A tyrosine on one helix, next to a leucine and a phenylalanine and near two lysines from another helix, marked this site on the phage integrase SAM-like domain-containing protein from Odoribacter. The binder was a nanobody.

Target sequence: MNKEIMKSYYPYDLRVINPSTSSTIYRIKMFDTETYFLEDSWHREIEISYKDTNYKPVLYSLNQLDSYIKVKGGISINFLDIISKLLTDYFSLIQVDPGNKWIKEILFNYFQNKSTVPFTHKIMKAIYNLLYRFHFDLDHLIESGEAIDAITLRVNPYDFYPINW

Starting nanobody: QLQLVESGGGLVQAGGSLRLSCTASGFTFREGWFRQGPGKEREFVASINLILDDTYYADSVKGRFTISRDNAKNTLYLQMNSLKSEDTAVYYCATTTNFPSGYLTLSDDLYWGKGTRVTVSS

Here is the predicted structure of the unmutated complex.
Amino acid sequence: MNKEIMKSYYPYDLRVINPSTSSTIYRIKMFDTETYFLEDSWHREIEISYKDTNYKPVLYSLNQLDSYIKVKGGISINFLDIISKLLTDYFSLIQVDPGNKWIKEILFNYFQNKSTVPFTHKIMKAIYNLLYRFHFDLDHLIESGEAIDAITLRVNPYDFYPINW
Amino acid sequence: QLQLVESGGGLVQAGGSLRLSCTASGFTFREGWFRQGPGKEREFVASINLILDDTYYADSVKGRFTISRDNAKNTLYLQMNSLKSEDTAVYYCATTTNFPSGYLTLSDDLYWGKGTRVTVSS
Repeated sequence: MNKEIMKSYYPYDLRVINPSTSSTIYRIKMFDTETYFLEDSWHREIEISYKDTNYKPVLYSLNQLDSYIKVKGGISINFLDIISKLLTDYFSLIQVDPGNKWIKEILFNYFQNKSTVPFTHKIMKAIYNLLYRFHFDLDHLIESGEAIDAITLRVNPYDFYPINW
Repeated sequence: QLQLVESGGGLVQAGGSLRLSCTASGFTFREGWFRQGPGKEREFVASINLILDDTYYADSVKGRFTISRDNAKNTLYLQMNSLKSEDTAVYYCATTTNFPSGYLTLSDDLYWGKGTRVTVSS
């Protein structure tokens, strides 16, 4: 797992699994210069090298930007609804497209193709913060096989919210 | 289910300092502190927008209080310095999940902690 990419998800209870061995769901508890410290819901810990290829983060594809996903606290959110509110209510961007579909297209094209930056620096920082917080894949990790698409799992790890985390 | 737990209150001499903590059990966009002094209405103290990293302070505490958050510990802090007797109150942690912009107001649909008492003696 790439350390610099994982740092962005680290504060948000990123789910990590080994799809070959068990259904145990981990989060990154901490990391140092060489290893990740993973923790399950019973506070049992394992250490893995940054070079480990068996443990993978669970992320959402950008195809899920307009889906309802569960978050910590037992509520469901829609990322595009939140971004629409942020753009209209805080940044005063009055143009609102019902259904949010072209915001999805703009963001998908930007992250997929790294094309022209679609919004100001402050707006983009907020968008990045939200995408990491909701565990969206921004770095093609699902496509490269370095991450697991959450919706392909029989039990989505983000449906599981341990009280002690 | 979203739960908020405050800690760190107590008795302190005027001019002293306290640090309040609040742990949240769920997803939040905006978090903050309100307080209620004896015989007074609950009033805004400070808030942070977790997406924008913007902080907001009531004029009465600006420059003396600092709000911050440790996202990995899911913990909100209020560092209170240069405490005055007027700061004596029950301090409440508050949050909302429904509105990602601005500062917290009493007109928001807020989730509340139980409060922690701060007493500043002269």

However plausible they look, all the structures and binding effects here were computed, not measured. Numbering runs sequentially along each chain and follows no antibody scheme. Every replacement was in the nanobody, and each design was compared with the parent sequence, meaning the best one so far.

The first design changed leucine 50 to tyrosine and leucine 52 to glycine. Leu50 had grazed target Asn129 and Arg133, while Leu52 rested against target Leu86, Tyr90 and Phe91. With this pair, predicted binding got worse. No reliable pose emerged; lost hydrophobic contact or added bulk could have been responsible.

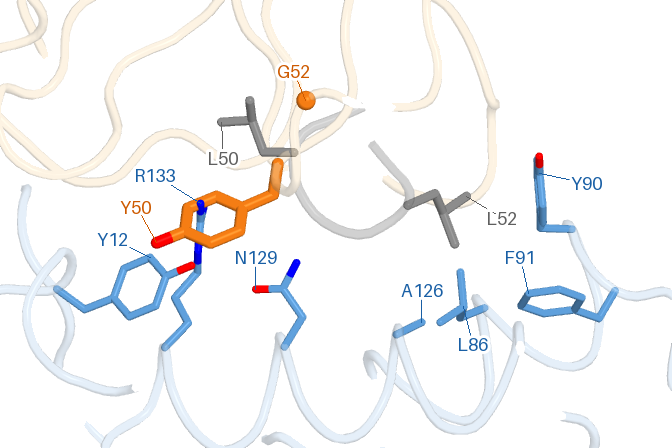
Leucine 50 to tyrosine and leucine 52 to glycine, overlaid on the parent pose, with old side chains gray, new ones orange and target residues, including Tyr90 and Arg133, blue. In every panel, a dashed line is a polar contact in that particular model; a bond that most other predictions lack is treated as absent in the text.

Next came threonine 28 to serine with phenylalanine 99 to isoleucine. Thr28 had a backbone hydrogen bond to target Arg133, and Phe99 had no lasting contact. In terms of predicted binding, this was an improvement, and it became the parent sequence. Ser28 kept the bond, Ile99 settled against target Ile82 and Lys85, and binder Phe29 reached target Ile77, though binder Ile51 lost Arg133. The new packing at 99 seemed the likelier cause, but neither replacement was tried alone.

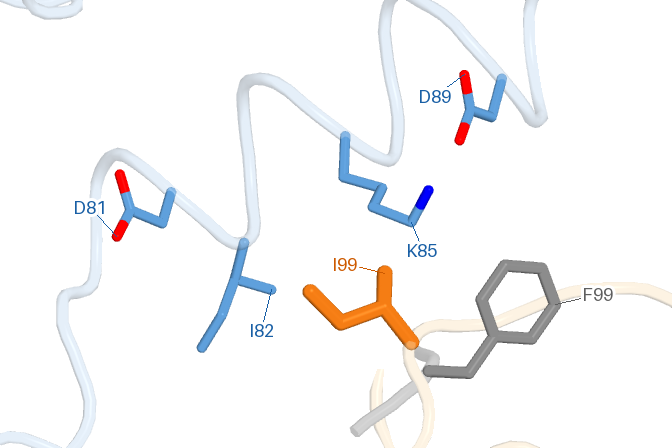
Phenylalanine 99 to isoleucine, with target Ile82 and Lys85.

Phenylalanine 27 to methionine was paired with serine 101 to tryptophan. Phe27 had nestled among target Val71, Ile77, Arg133 and Phe134, its backbone hydrogen-bonded to that of Lys72; Ser101 only brushed target Tyr90. Compared with the parent sequence, the pair produced far looser modelled binding. The binder could not be placed confidently, perhaps because it missed the ring at 27 or had no room for tryptophan.

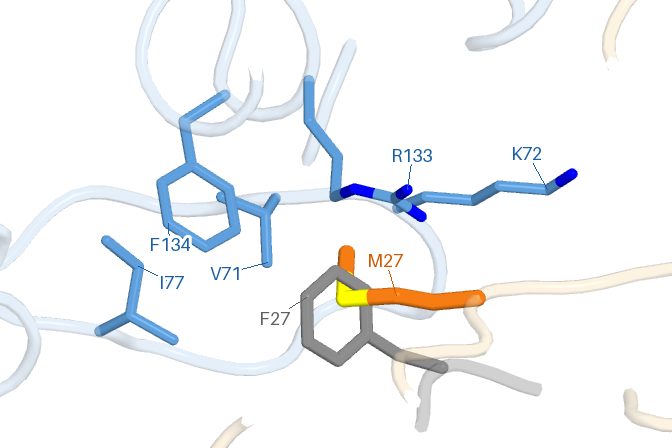
Phenylalanine 27 to methionine, with target Val71, Arg133 and Phe134.

Aspartate 54 to threonine altered a residue that hydrogen-bonded to target Tyr90 and formed a salt bridge with Lys122. The prediction classed it as strongly affinity-reducing. There was no dependable pose, and a neutral, branched side chain presumably could not stand in for the carboxylate.

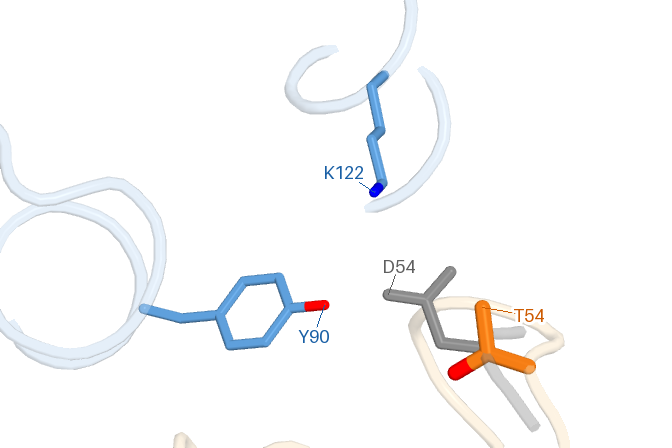
Aspartate 54 to threonine, with target Tyr90 and Lys122.

Another design combined phenylalanine 27 to asparagine with leucine 52 to aspartate. Phe27 had occupied the target's Val71 and Phe134 patch, and Leu52 lay on target Tyr90 and Phe91. The computed consequence for complex formation was a large loss, with no settled pose. Both replacements put polar groups against greasy surfaces, where shedding water was probably costly.

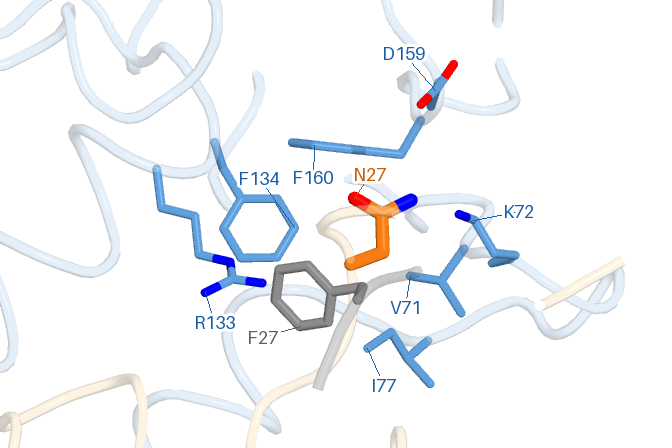
Phenylalanine 27 to asparagine, with target Val71, Ile77 and Phe134.

Serine 28 to glutamate changed a residue with a backbone hydrogen bond to target Arg133. This variant was predicted to be a far worse binder than the parent sequence. No trustworthy pose showed why. Glutamate might seem a natural partner for arginine, but the position may have suited only small, neutral residues such as serine and threonine.

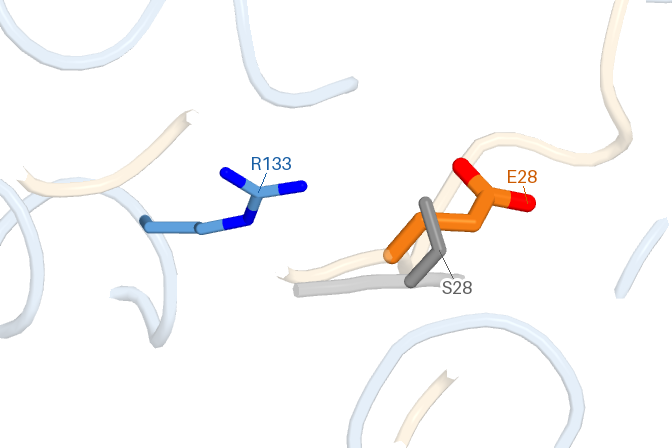
Serine 28 to glutamate, with target Arg133.

Leucine 52 to valine came with aspartate 54 to glycine. Both old residues had touched target Tyr90, with Leu52 also reaching Phe91 and Asp54 reaching Lys122. When it came to this pair, expected binding got worse. The pose was uncertain, and either shortened side chain could have left Tyr90 less well held.

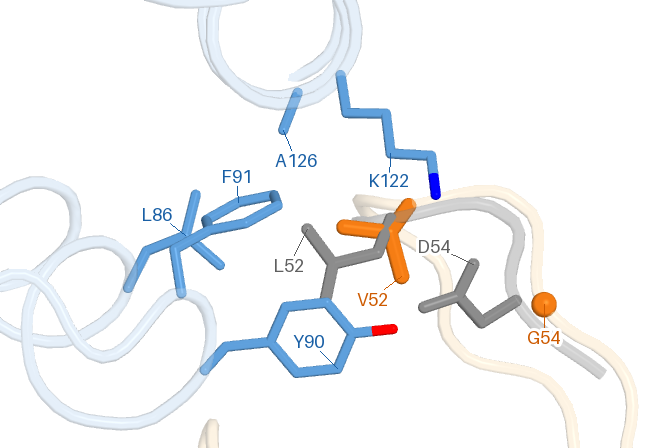
Leucine 52 to valine and aspartate 54 to glycine, with target Tyr90, Phe91 and Lys122.

Isoleucine 51 to valine was then combined with aspartate 54 to threonine. Ile51 had leaned on target Leu130, and Asp54 on Tyr90 and Lys122. In modelled binding, this was a large step backward, without a convincing pose. Threonine 54 had done similar harm alone, so little could be learned about the valine.

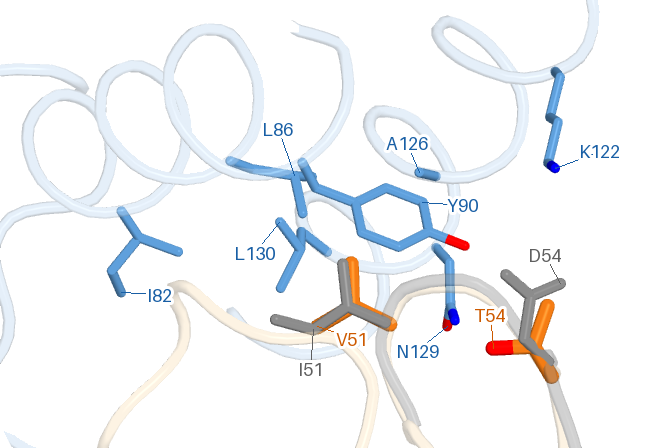
Isoleucine 51 to valine and aspartate 54 to threonine, with target Tyr90, Lys122 and Leu130.

Leucine 50 to phenylalanine enlarged a residue that only skimmed target Arg133. Against the parent sequence, it produced much looser predicted binding and no clear pose. So light a contact did not explain this, although an aromatic ring may have crowded the interface or distorted the binder's loop.

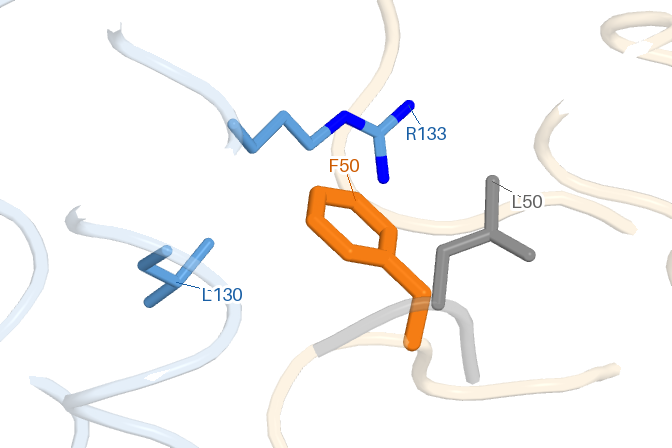
Leucine 50 to phenylalanine, with target Leu130 and Arg133.

Leucine 52 to aspartate was tried alone, at the contact with target Tyr90 and Phe91. It was computed to be sharply affinity-reducing. The binder found no secure placement, consistent with a charge being unwelcome where leucine had covered aromatic rings.

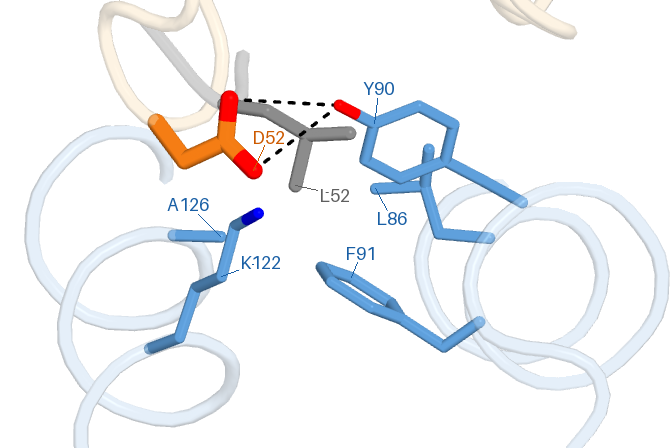
Leucine 52 to aspartate, with target Tyr90 and Phe91.

Proline 100 to serine changed a residue with no persistent target contact in the parent sequence. The predicted result for complex formation was a large gain, and the replacement was carried forward. Ser100 only brushed target Asp89 and Tyr90, but binder Asn49 now met Tyr90, and binder Leu52 reached target Lys122 and Lys125. Binder Phe29 lost target Ile77, and Asp54 lost its salt bridge. Removing proline's backbone constraint may have let the neighbouring loops reseat.

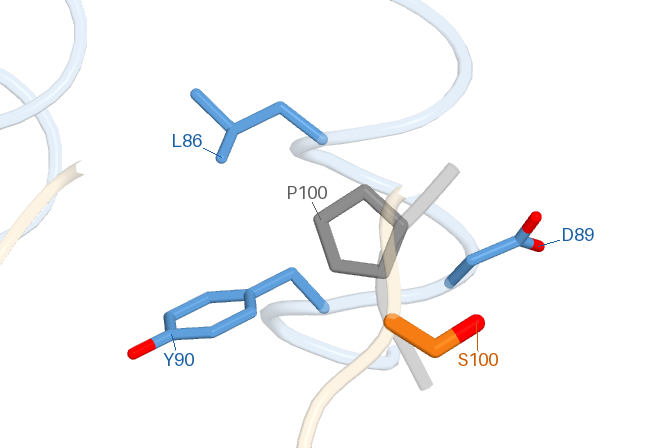
Proline 100 to serine, with target Asp89 and Tyr90.

Aspartate 54 to threonine returned in this new parent sequence, where Asp54 held only its hydrogen bond to target Tyr90. The variant was modelled as a far worse binder, with no reliable pose. That suggested the aspartate mattered beyond its salt bridge.

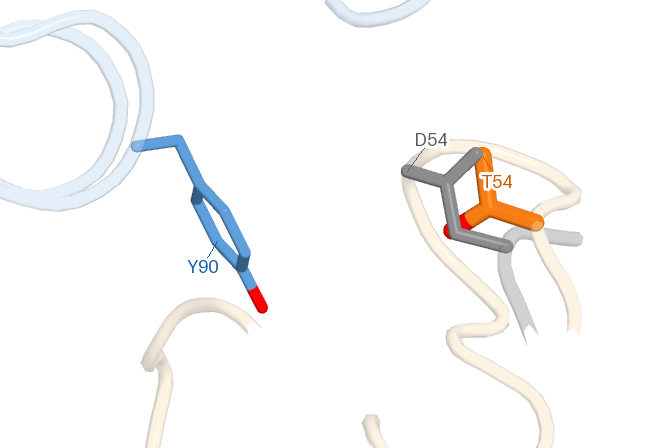
Aspartate 54 to threonine, with target Tyr90.

Aspartate 54 to leucine swapped that same partner of target Tyr90 for a nonpolar residue of similar shape. Here, predicted binding got much worse. The pose was unresolved, but leucine's inability to accept a side-chain hydrogen bond offered a likely reason.

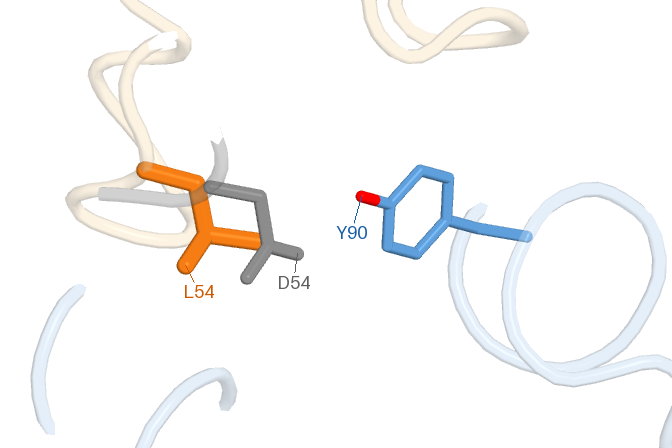
Aspartate 54 to leucine, with target Tyr90.

Isoleucine 51 to leucine moved a branch in a residue that now lay against target Leu86, Ala126 and Leu130, with a backbone hydrogen bond to Asn129. For computed binding, it was a step backward. Leu51 kept only Ala126 and Leu130. Binder Asn49 and Ser101 left target Tyr90, and Leu52 left Lys125, while binder Phe29, Asp54 and Tyr56 gained contacts with target Arg133, Lys122 and Tyr90, respectively. Isoleucine's shape apparently seated the loop better.

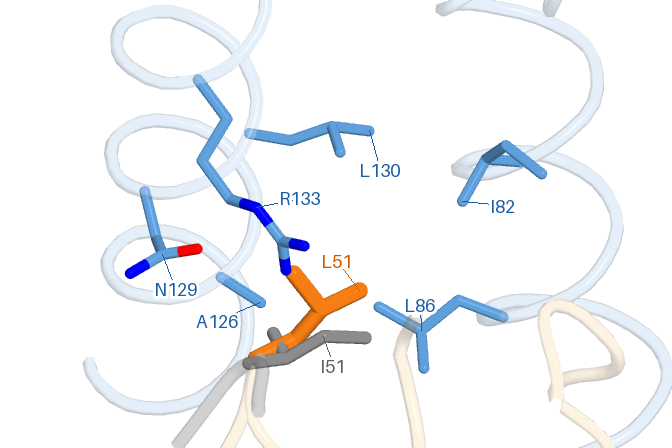
Isoleucine 51 to leucine, with target Leu86, Ala126, Asn129 and Leu130.

Aspartate 54 to tyrosine put a phenol in place of the carboxylate bonded to target Tyr90. Relative to the parent sequence, it produced far looser expected binding and no credible pose. Tyrosine can hydrogen-bond, but it probably lacked the short reach or the charge needed here.

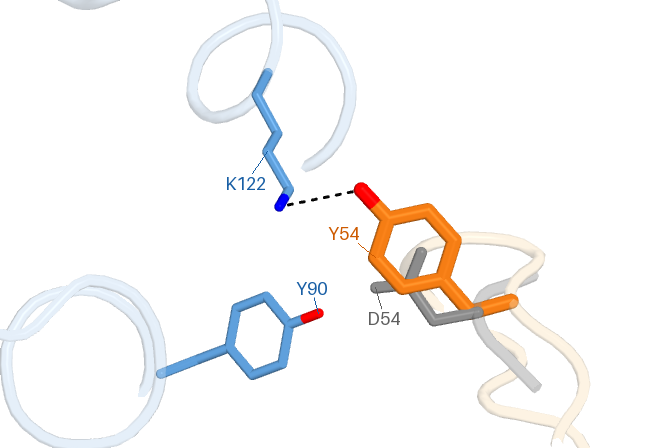
Aspartate 54 to tyrosine, with target Tyr90 and Lys122.

Asparagine 49 to leucine accompanied leucine 50 to glutamate. Asn49 had rested on target Tyr90, and Leu50 had grazed target Arg133. The prediction rated the pair strongly affinity-reducing. Yet Leu49 still met Tyr90, Glu50 formed a salt bridge with Arg133, binder Asp54 regained target Lys122, and binder Tyr56 hydrogen-bonded to Tyr90. Binder Leu52 and Ser101 lost their packing on target Lys125 and Tyr90, respectively. These contacts did not readily explain so large a drop.

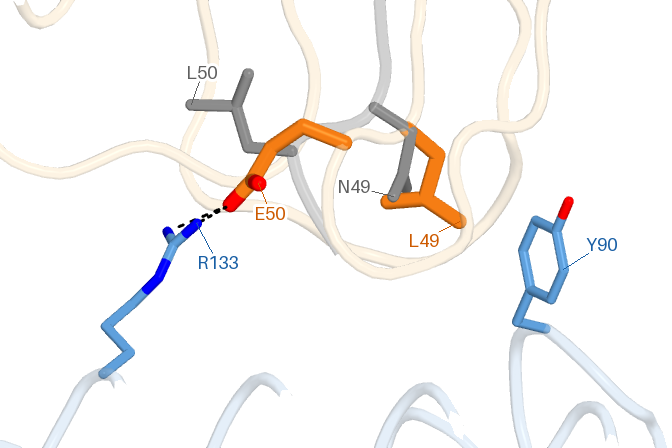
Asparagine 49 to leucine and leucine 50 to glutamate, with target Tyr90 and Arg133.

Tyrosine 103 to proline changed a residue with no stable hold on the target. This variant was predicted to be a better binder than the parent sequence and was kept. Pro103 made no lasting contact either, so the benefit was presumably indirect, perhaps from stiffening the loop.

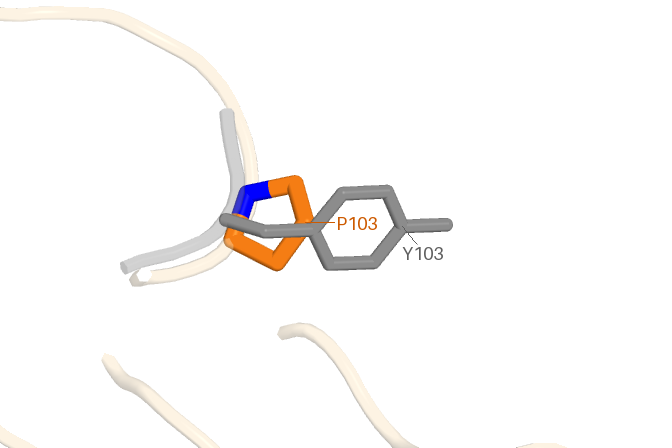
Tyrosine 103 to proline, with no target residue near enough to be drawn.

That design was the best overall, with far better predicted binding than the start and a confidently modelled interface. It carried threonine 28 to serine, phenylalanine 99 to isoleucine, proline 100 to serine and tyrosine 103 to proline.

Final nanobody: QLQLVESGGGLVQAGGSLRLSCTASGFSFREGWFRQGPGKEREFVASINLILDDTYYADSVKGRFTISRDNAKNTLYLQMNSLKSEDTAVYYCATTTNISSGPLTLSDDLYWGKGTRVTVSS

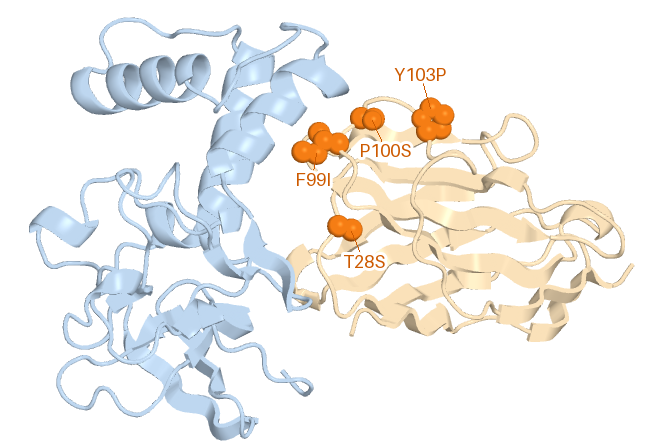
The whole final complex, with the target pale blue, the binder pale orange and side chains that differ from the start as orange spheres.

Taken together, the predictions favored a binder that surrounded target Tyr90 with Asn49, Ile51, Leu52 and Ser101 and offered it a hydrogen bond from Asp54. They also favored hydrophobic cover across the site: binder Phe27 on target Val71, Ile75 and Phe134, Phe29 on Ile82, Leu130 and Phe134, Ile51 between the helices, and Ile99 on Lys85 and Leu86. Supporting binder positions did best with a small, neutral residue at 28, leucine at 50, serine at 100 and proline at 103.

The predictions disfavored every replacement tried for binder Asp54, a negative charge at 28 or 52, an aromatic ring at 50 and leucine at 51. Designs that lost Phe27 or trimmed Leu52 to valine or glycine also fared poorly, though always alongside another replacement. Extra salt bridges to the target's basic residues were no guarantee of better predicted binding.